# Fitting a nanobody to a DUF4111 domain-containing protein

The surface this nanobody covers is a mostly helical patch on a DUF4111 domain-containing protein. One helix offers a run of small and nonpolar residues, with polar side chains alongside, while neighboring helices and loops form the rim.

Target sequence: MRILLPSLVEGLGGDERNVLLTLARMLYTATTGRFTSKDQAAAWAKPLLSEAAADLLSYACLAYLGAVLDDWTDRGAQAVCLTDELTRRISALLD

Starting nanobody: EVQLLESGGGEVQPGGSLRLSCAASGFTVSSYYMHWYRQAPGKQREWVSTITPSGSTYYAESVKGRFTISRDNAKNTLYLQMSSLRAEDTAVYYCARDDRERGYSLVWGQGTLVTVKP

Structure prediction before any mutation:
Amino acid sequence: MRILLPSLVEGLGGDERNVLLTLARMLYTATTGRFTSKDQAAAWAKPLLSEAAADLLSYACLAYLGAVLDDWTDRGAQAVCLTDELTRRISALLD
Amino acid sequence: EVQLLESGGGEVQPGGSLRLSCAASGFTVSSYYMHWYRQAPGKQREWVSTITPSGSTYYAESVKGRFTISRDNAKNTLYLQMSSLRAEDTAVYYCARDDRERGYSLVWGQGTLVTVKP
């Protein structure tokens, strides 16, 4: 898990939905020792996050489910901030 | 007072290079998420690059491998090194400070124009 973080987050630009949902799954697994789907991991992670971060994760989940267009043109800075927060939380659990 | 003053824009030929600077005052650059954005004529402002407080860097797909974000903490200044410039990179470039406590609230500079001649 720790070894995959650098390569995953390096790919954020252009792959925001997948990166954010994969980080949510990794946080779930690091916290619980269990595996789950991308949409369930997102739902589980939202209460741990600020309202703005939870809204962005919800957007990624809706795009994954096909309910909204997968458009990150003006969400890049938000995606970075959420990526950095999720990465810090995962890393703290792996120590 | 928080201020962000961009400089270094200008005219350049395709394939050329420029370095943009963003001099910050009223806060410490390394304590914040710092972003570069750009706005081409008739288009929405788009995110270009970010440097985090820890120094991690992120790039939009359209600029990966060509642009490098950096900072000089002693000068309290953010940089964007641009290379292999293309006509599509023509835009006003803005630096922005992210208010991490409010999430998505940005403080903007005035912008600096980069023109890549076709």
């Amino acid at each position: 898990m720790r070894i995959l973080l650098p390569s995953l987050v390096e790919g954020l630009g252009g792959d925001e939905r997948n990166v954010l949902l994969t980080l949510a799954r990794m946080l779930y697994t690091a916290t619980t020792g269990r595996f789950t789907s991308k949409d369930q991991a997102a739902a589980w992670a939202k209460p741990l996050l600020s309202e703005a971060a939870a809204d962005l994760l919800s957007y990624a989940c809706l795009a994954y489910l096909g309910a909204v267009l997968d458009d990150w043109t003006d969400r890049g800075a938000q995606a970075v901030c959420l990526t950095d927060e999720l990465t810090r939380r995962i890393s703290a659990l792996l120590d | 007072e928080v201020q962000l003053l961009e400089s270094g824009g200008g005219e350049v030929q395709p394939g050329g290079s420029l370095r943009l600077s963003c001099a910050a005052s009223g806060f410490t650059v390394s304590s914040y998420y710092m972003h570069w954005y750009r706005q081409a004529p008739g288009k929405q402002r788009e995110w270009v690059s970010t440097i985090t407080p820890s120094g991690s860097t992120y790039y939009a797909e359209s600029v990966k491998g060509r642009f490098t974000i950096s900072r000089d903490n002693a000068k309290n200044t953010l940089y964007l090194q641009m290379s292999s410039l293309r006509a599509e990179d023509t835009a006003v470039y803005y630096c922005a400070r992210d208010d991490r406590e409010r999430g998505y609230s940005l403080v903007w500079g005035q912008g600096t124009l980069v023109t890549v001649k076709p």

At the start, the binder's His35, Tyr37 and Trp47 gather around target Ala77, and its Trp47, Thr50 and Tyr58 meet target Val80. Each design adds one substitution to the running best and is compared with it. All structures and outcomes here come from computation, and none has been checked in the lab.

## Y58I

Y58I is predicted to weaken binding sharply. The binder's Tyr58, in the CDR2 loop, lies against target Val9, Leu12, Val80 and Thr83, bridging separate stretches of the chain. With isoleucine, no reliable complex emerges, perhaps because a shorter, branched side chain cannot replace the broad ring.

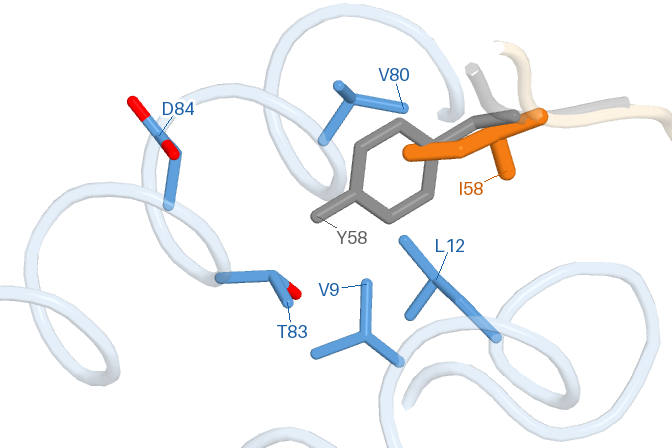
Y58I near target Val9, Leu12, Val80 and Thr83, with the old side chain gray, the new one orange and target residues blue. Throughout, dashed lines are the polar contacts of just the one model drawn; a bond that most other predictions lack is treated as absent in the text.

## Y58M

Predicted binding is also much weaker with Y58M. Methionine is longer and more flexible than isoleucine, but it has no flat face to lay across tyrosine's nonpolar patch, and the binder's placement becomes uncertain.

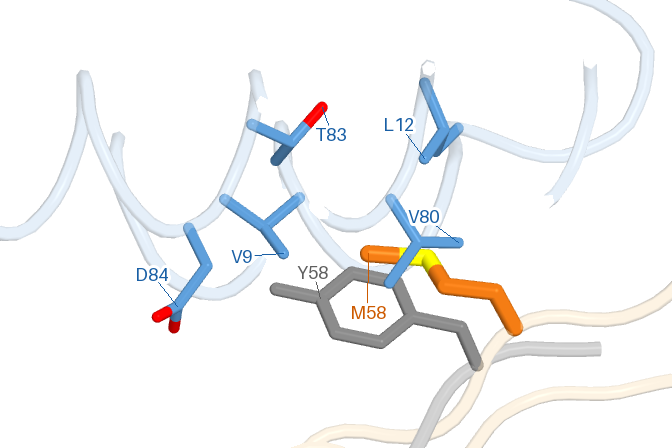
Y58M beside target Val9, Leu12, Val80 and Thr83.

## Y33S

Y33S is predicted to strengthen binding and becomes the running best. In CDR1, Tyr33 touches target Cys81 and Asp84 and hydrogen-bonds to Asp84 and Arg88, whereas serine makes no lasting contact.

The gains appear elsewhere. Binder Tyr37 now hydrogen-bonds to the backbone of target Ala77, binder Leu106 touches that same alanine, and binder Glu46 meets target Thr73. Meanwhile, binder Lys64 loses its hydrogen bond to the backbone of target Glu10. Removing the bulky ring may let the nanobody settle more comfortably.

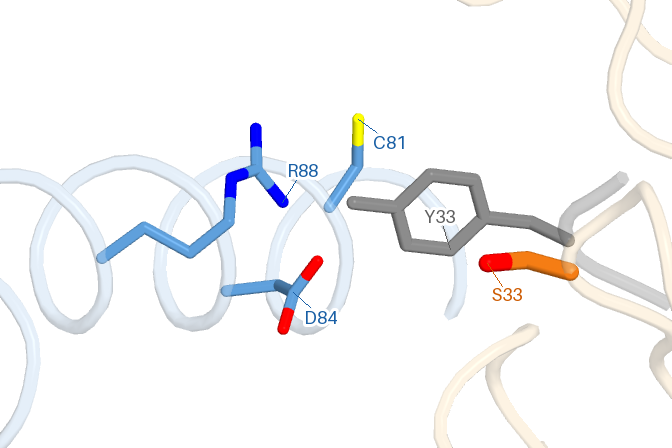
Y33S with target Cys81, Asp84 and Arg88.

## Y58K

Added to Y33S, Y58K is predicted to weaken binding greatly. It puts a charge where the ring covers target Val9, Leu12, Val80 and Thr83, probably a poor match for this largely nonpolar patch. No dependable bound arrangement results.

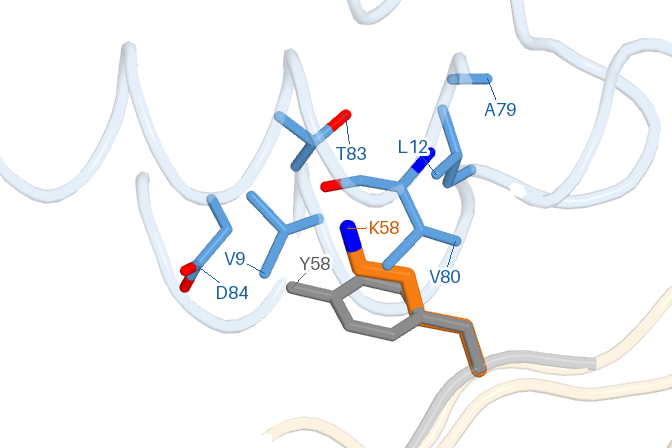
Y58K, overlaid on the earlier design's pose, near target Val9, Leu12, Val80 and Thr83.

## Y58H

Y58H weakens predicted binding. Histidine keeps the contact with target Val80 but loses Val9, Leu12 and Thr83. Its smaller, more polar ring seems to do only part of tyrosine's job.

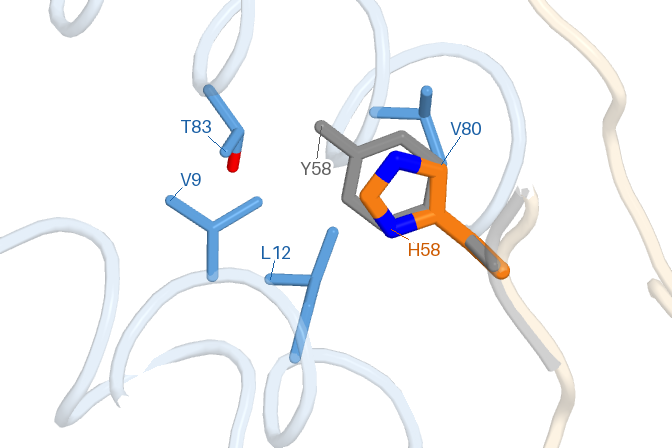
Y58H alongside target Val9, Leu12, Val80 and Thr83.

## G103R

With G103R, binding is predicted to weaken steeply. Gly103, in the binder's CDR3, only grazes target Ala52. Arginine adds bulk and charge while restricting the backbone, but the modelled complex is too uncertain to show which matters.

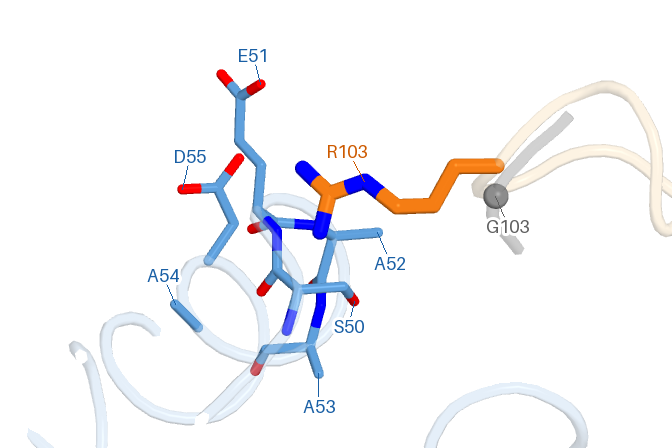
G103R, overlaid on the earlier design's pose, by target Ser50 through Asp55.

## T52F

T52F is predicted to weaken binding severely. Thr52 in CDR2 just brushes target Val80, and with phenylalanine the binder finds no convincing position. The rigid ring may be too large for the space beside the helix.

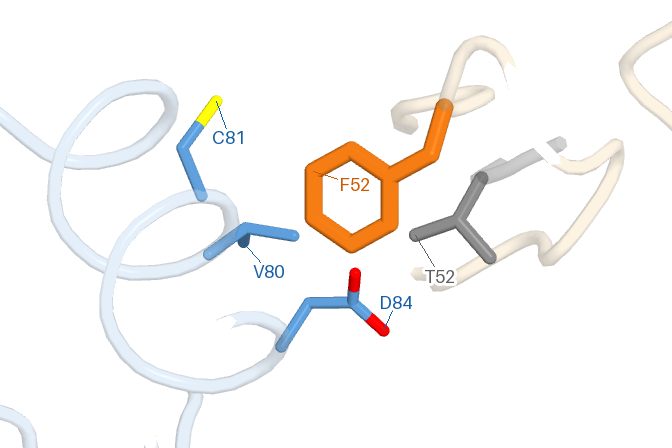
T52F next to target Val80, Cys81 and Asp84.

## Y104S

Binding is expected to weaken with Y104S. In the running best, CDR3's Tyr104 spreads over target Ala52, Ala53, Leu56, Gln78 and Cys81. Serine retains only a faint touch on Ala52, so lost packing is the likely cost.

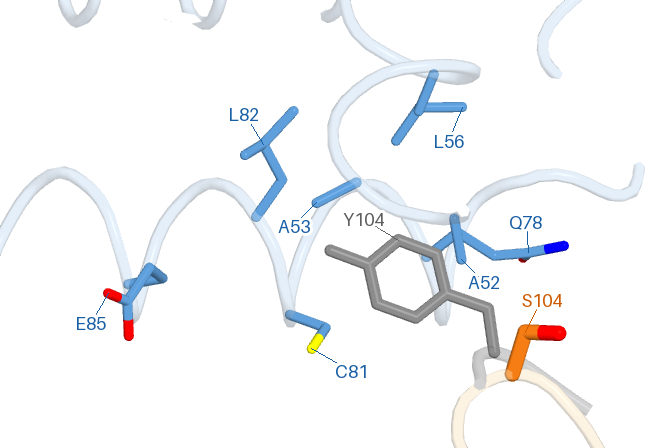
Y104S among target Ala52, Ala53, Leu56, Gln78 and Cys81.

## R102T

R102T strengthens predicted binding, making Y33S+R102T the running best. Arg102 in CDR3 has no stable partner on the target, while threonine rests against target Ala52. Binder Tyr104 gives up target Ala53 and Cys81 in the process. A compact side chain may sit against the alanine's methyl group more readily than a long, charged one.

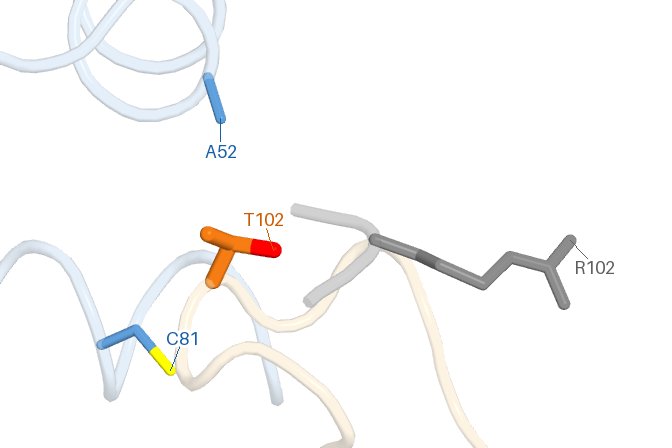
R102T near target Ala52 and Cys81, with the previous binder overlaid on the new pose.

## Y58M added to Y33S+R102T

In this setting, Y58M is again predicted to weaken binding greatly. Binder Tyr58 now contacts target Leu12 and Val80, and even with that narrower footprint, replacing it with methionine leaves no trustworthy complex.

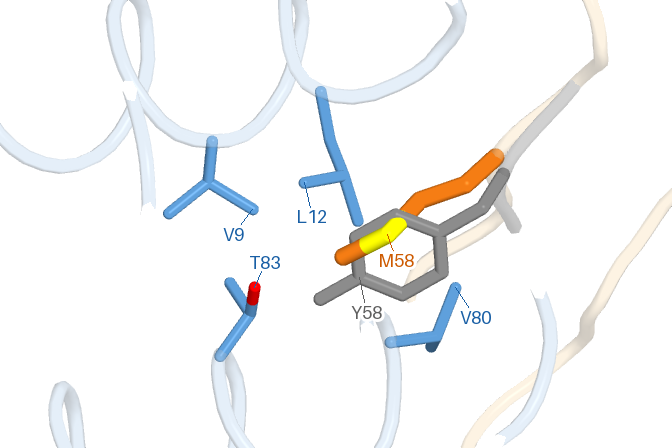
Y58M with target Val9, Leu12, Val80 and Thr83.

## Y58V

Y58V gives much weaker predicted binding, although valine still touches target Leu12 and Val80. Binder Thr102 loses target Ala52, while binder Trp47 gains target Ala77 and binder Tyr104 regains target Ala53 and Cys81. These shifts alone do not explain so large a drop.

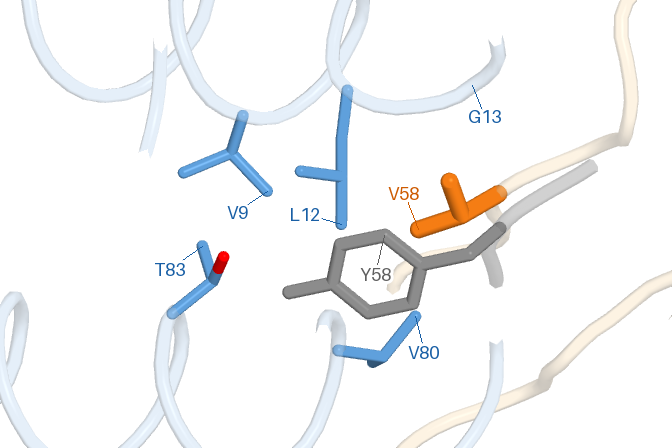
Y58V near target Val9, Leu12, Gly13, Val80 and Thr83.

## G103T

G103T is predicted to weaken binding substantially. Binder Gly103 now skims target Ala77, Gln78 and Cys81. Threonine makes no persistent contact, and its neighbor Thr102 comes off target Ala52. Branching so near the backbone may disfavor a loop shape that glycine allows.

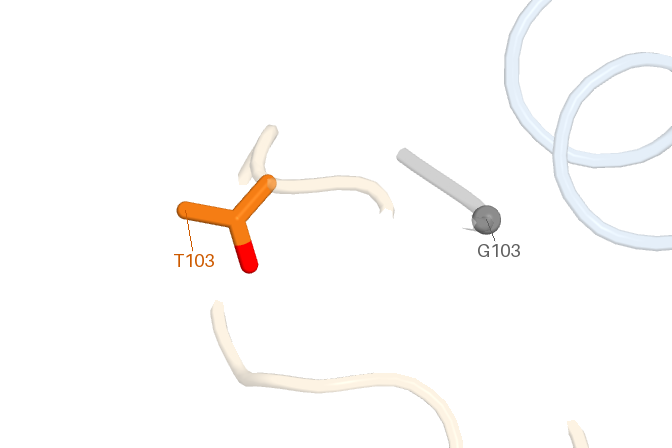
G103T, with the previous binder overlaid on the new pose and no target residue close enough to draw.

## T102I

Predicted binding weakens with T102I. The binder's side chain trades target Ala52 for Cys81. Isoleucine is branched like threonine but larger and without a hydroxyl, so either size or polarity could be responsible.

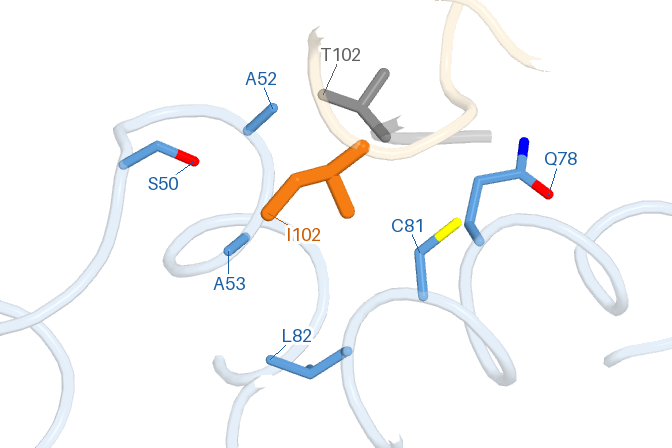
T102I beside target Ala52, Ala53, Gln78 and Cys81.

## T102Y

T102Y is likewise predicted to weaken binding. Tyrosine reaches target Ser50, Ala53, Cys81 and Glu85, and hydrogen-bonds to Glu85, but lacks threonine's contact with Ala52. A close fit at that alanine may matter more than a wider reach.

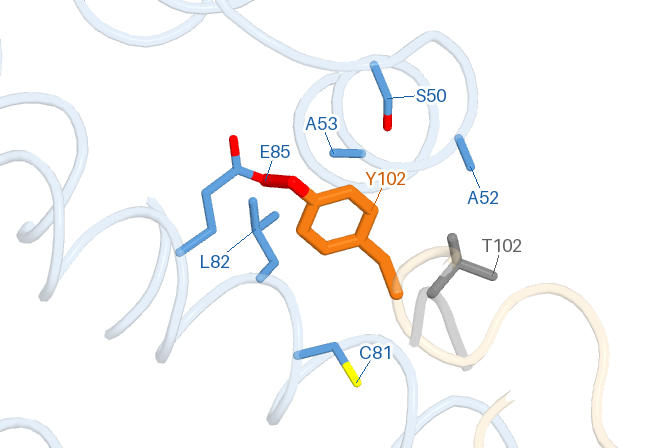
T102Y among target Ser50, Ala52, Ala53, Cys81 and Glu85.

## G103L

G103L weakens binding in the prediction. Leucine makes firmer contact than glycine with target Gln78 and Cys81, but binder Thr102 again loses target Ala52. The added packing apparently fails to repay the disturbance to the loop.

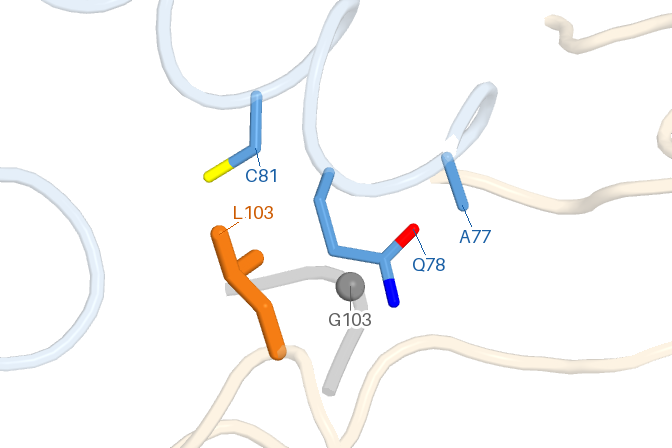
G103L next to target Ala77, Gln78 and Cys81.

## E101L

E101L is expected to weaken binding. At this CDR3 position, glutamate and leucine both make only glancing contact with target Cys81, so the contacts leave the result unexplained.

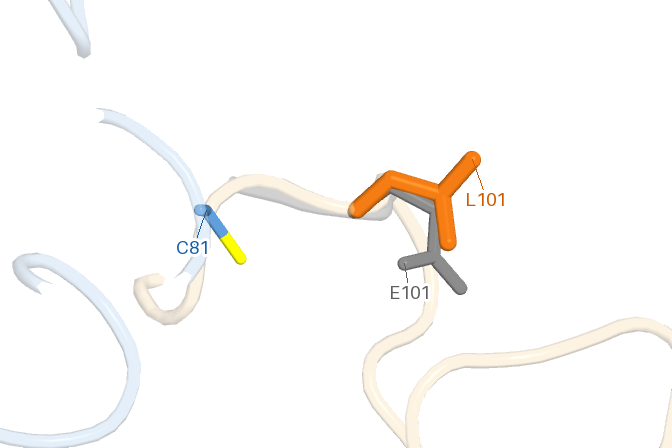
E101L with target Cys81.

## T52I

T52I is predicted to strengthen binding, and the running best becomes Y33S+R102T+T52I. Where the binder's threonine hardly reaches target Val80, isoleucine leans against target Asp84. It keeps threonine's branched shape and adds nonpolar bulk, plausibly enough to meet the helix without the crowding suspected for phenylalanine.

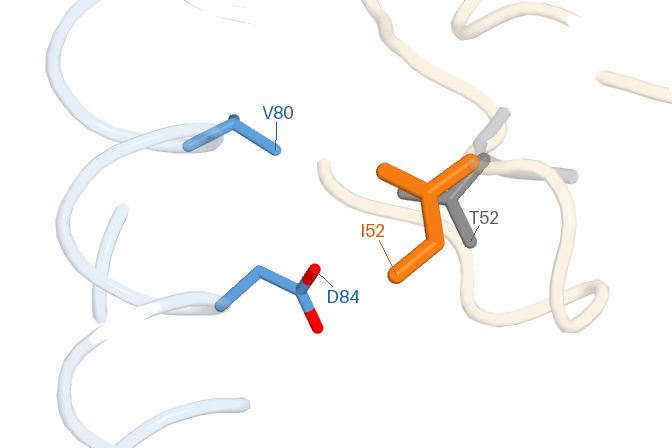
T52I beside target Val80 and Asp84.

## G103K

With G103K, predicted binding weakens. Lysine holds no contact in place of glycine's light touch on target Ala77, Gln78 and Cys81. Binder Trp47 picks up target Ala77, but binder Thr102 loses target Ala52, as it does with G103T and G103L.

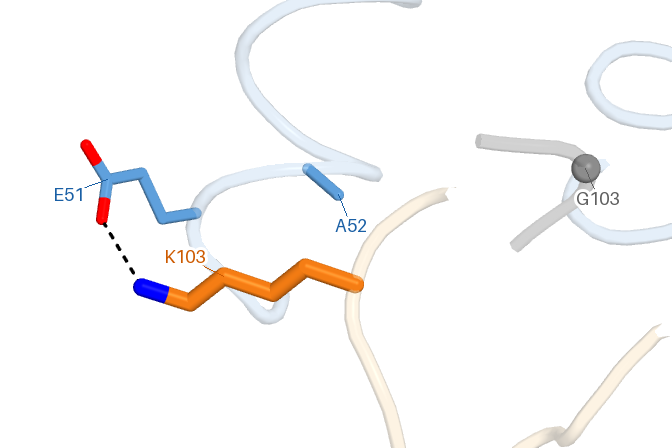
G103K near target Glu51 and Ala52, with the previous binder overlaid on the new pose.

## Y33S+R102T+T52I

The best design overall carries Y33S+R102T+T52I and is predicted to bind far more strongly than the starting nanobody, with a confidently modelled interface.

Final sequence: EVQLLESGGGEVQPGGSLRLSCAASGFTVSSYSMHWYRQAPGKQREWVSTIIPSGSTYYAESVKGRFTISRDNAKNTLYLQMSSLRAEDTAVYYCARDDRETGYSLVWGQGTLVTVKP

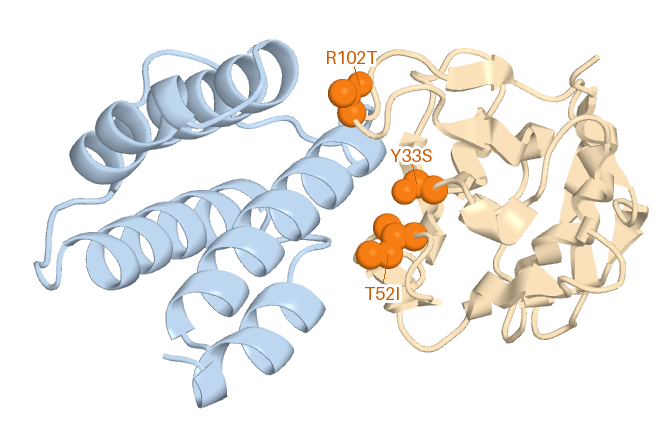
The whole final complex, with the target pale blue, the binder pale orange and the side chains of Y33S+R102T+T52I as orange spheres.

## What this target wants from a binder

The predictions favor a binder that fits closely around target Ala77 and Val80, using its His35, Tyr37, Trp47, Thr50 and Tyr58. The framework extends this surface: Gln44 and Glu46 meet target Thr73, Trp47 forms a backbone-to-backbone hydrogen bond with it, and Lys64 hydrogen-bonds to the backbone of target Gly13.

Tyrosine is preferred at binder position 58, over target Leu12 and Val80, where isoleucine, methionine, valine, lysine and histidine all fall short. It also beats serine at position 104, against target Ala52 and Gln78. Elsewhere on the binder, the predictions favor modest size: serine at 33, isoleucine at 52 beside target Asp84, threonine at 102 against target Ala52, and glycine at 103.

They argue against phenylalanine at 52, larger residues at 102, leucine in place of Glu101, and every side chain tried at 103. Extra contacts alone are a poor guide on this surface, where predicted binding seems to depend on how well a side chain lets its neighbors fit too.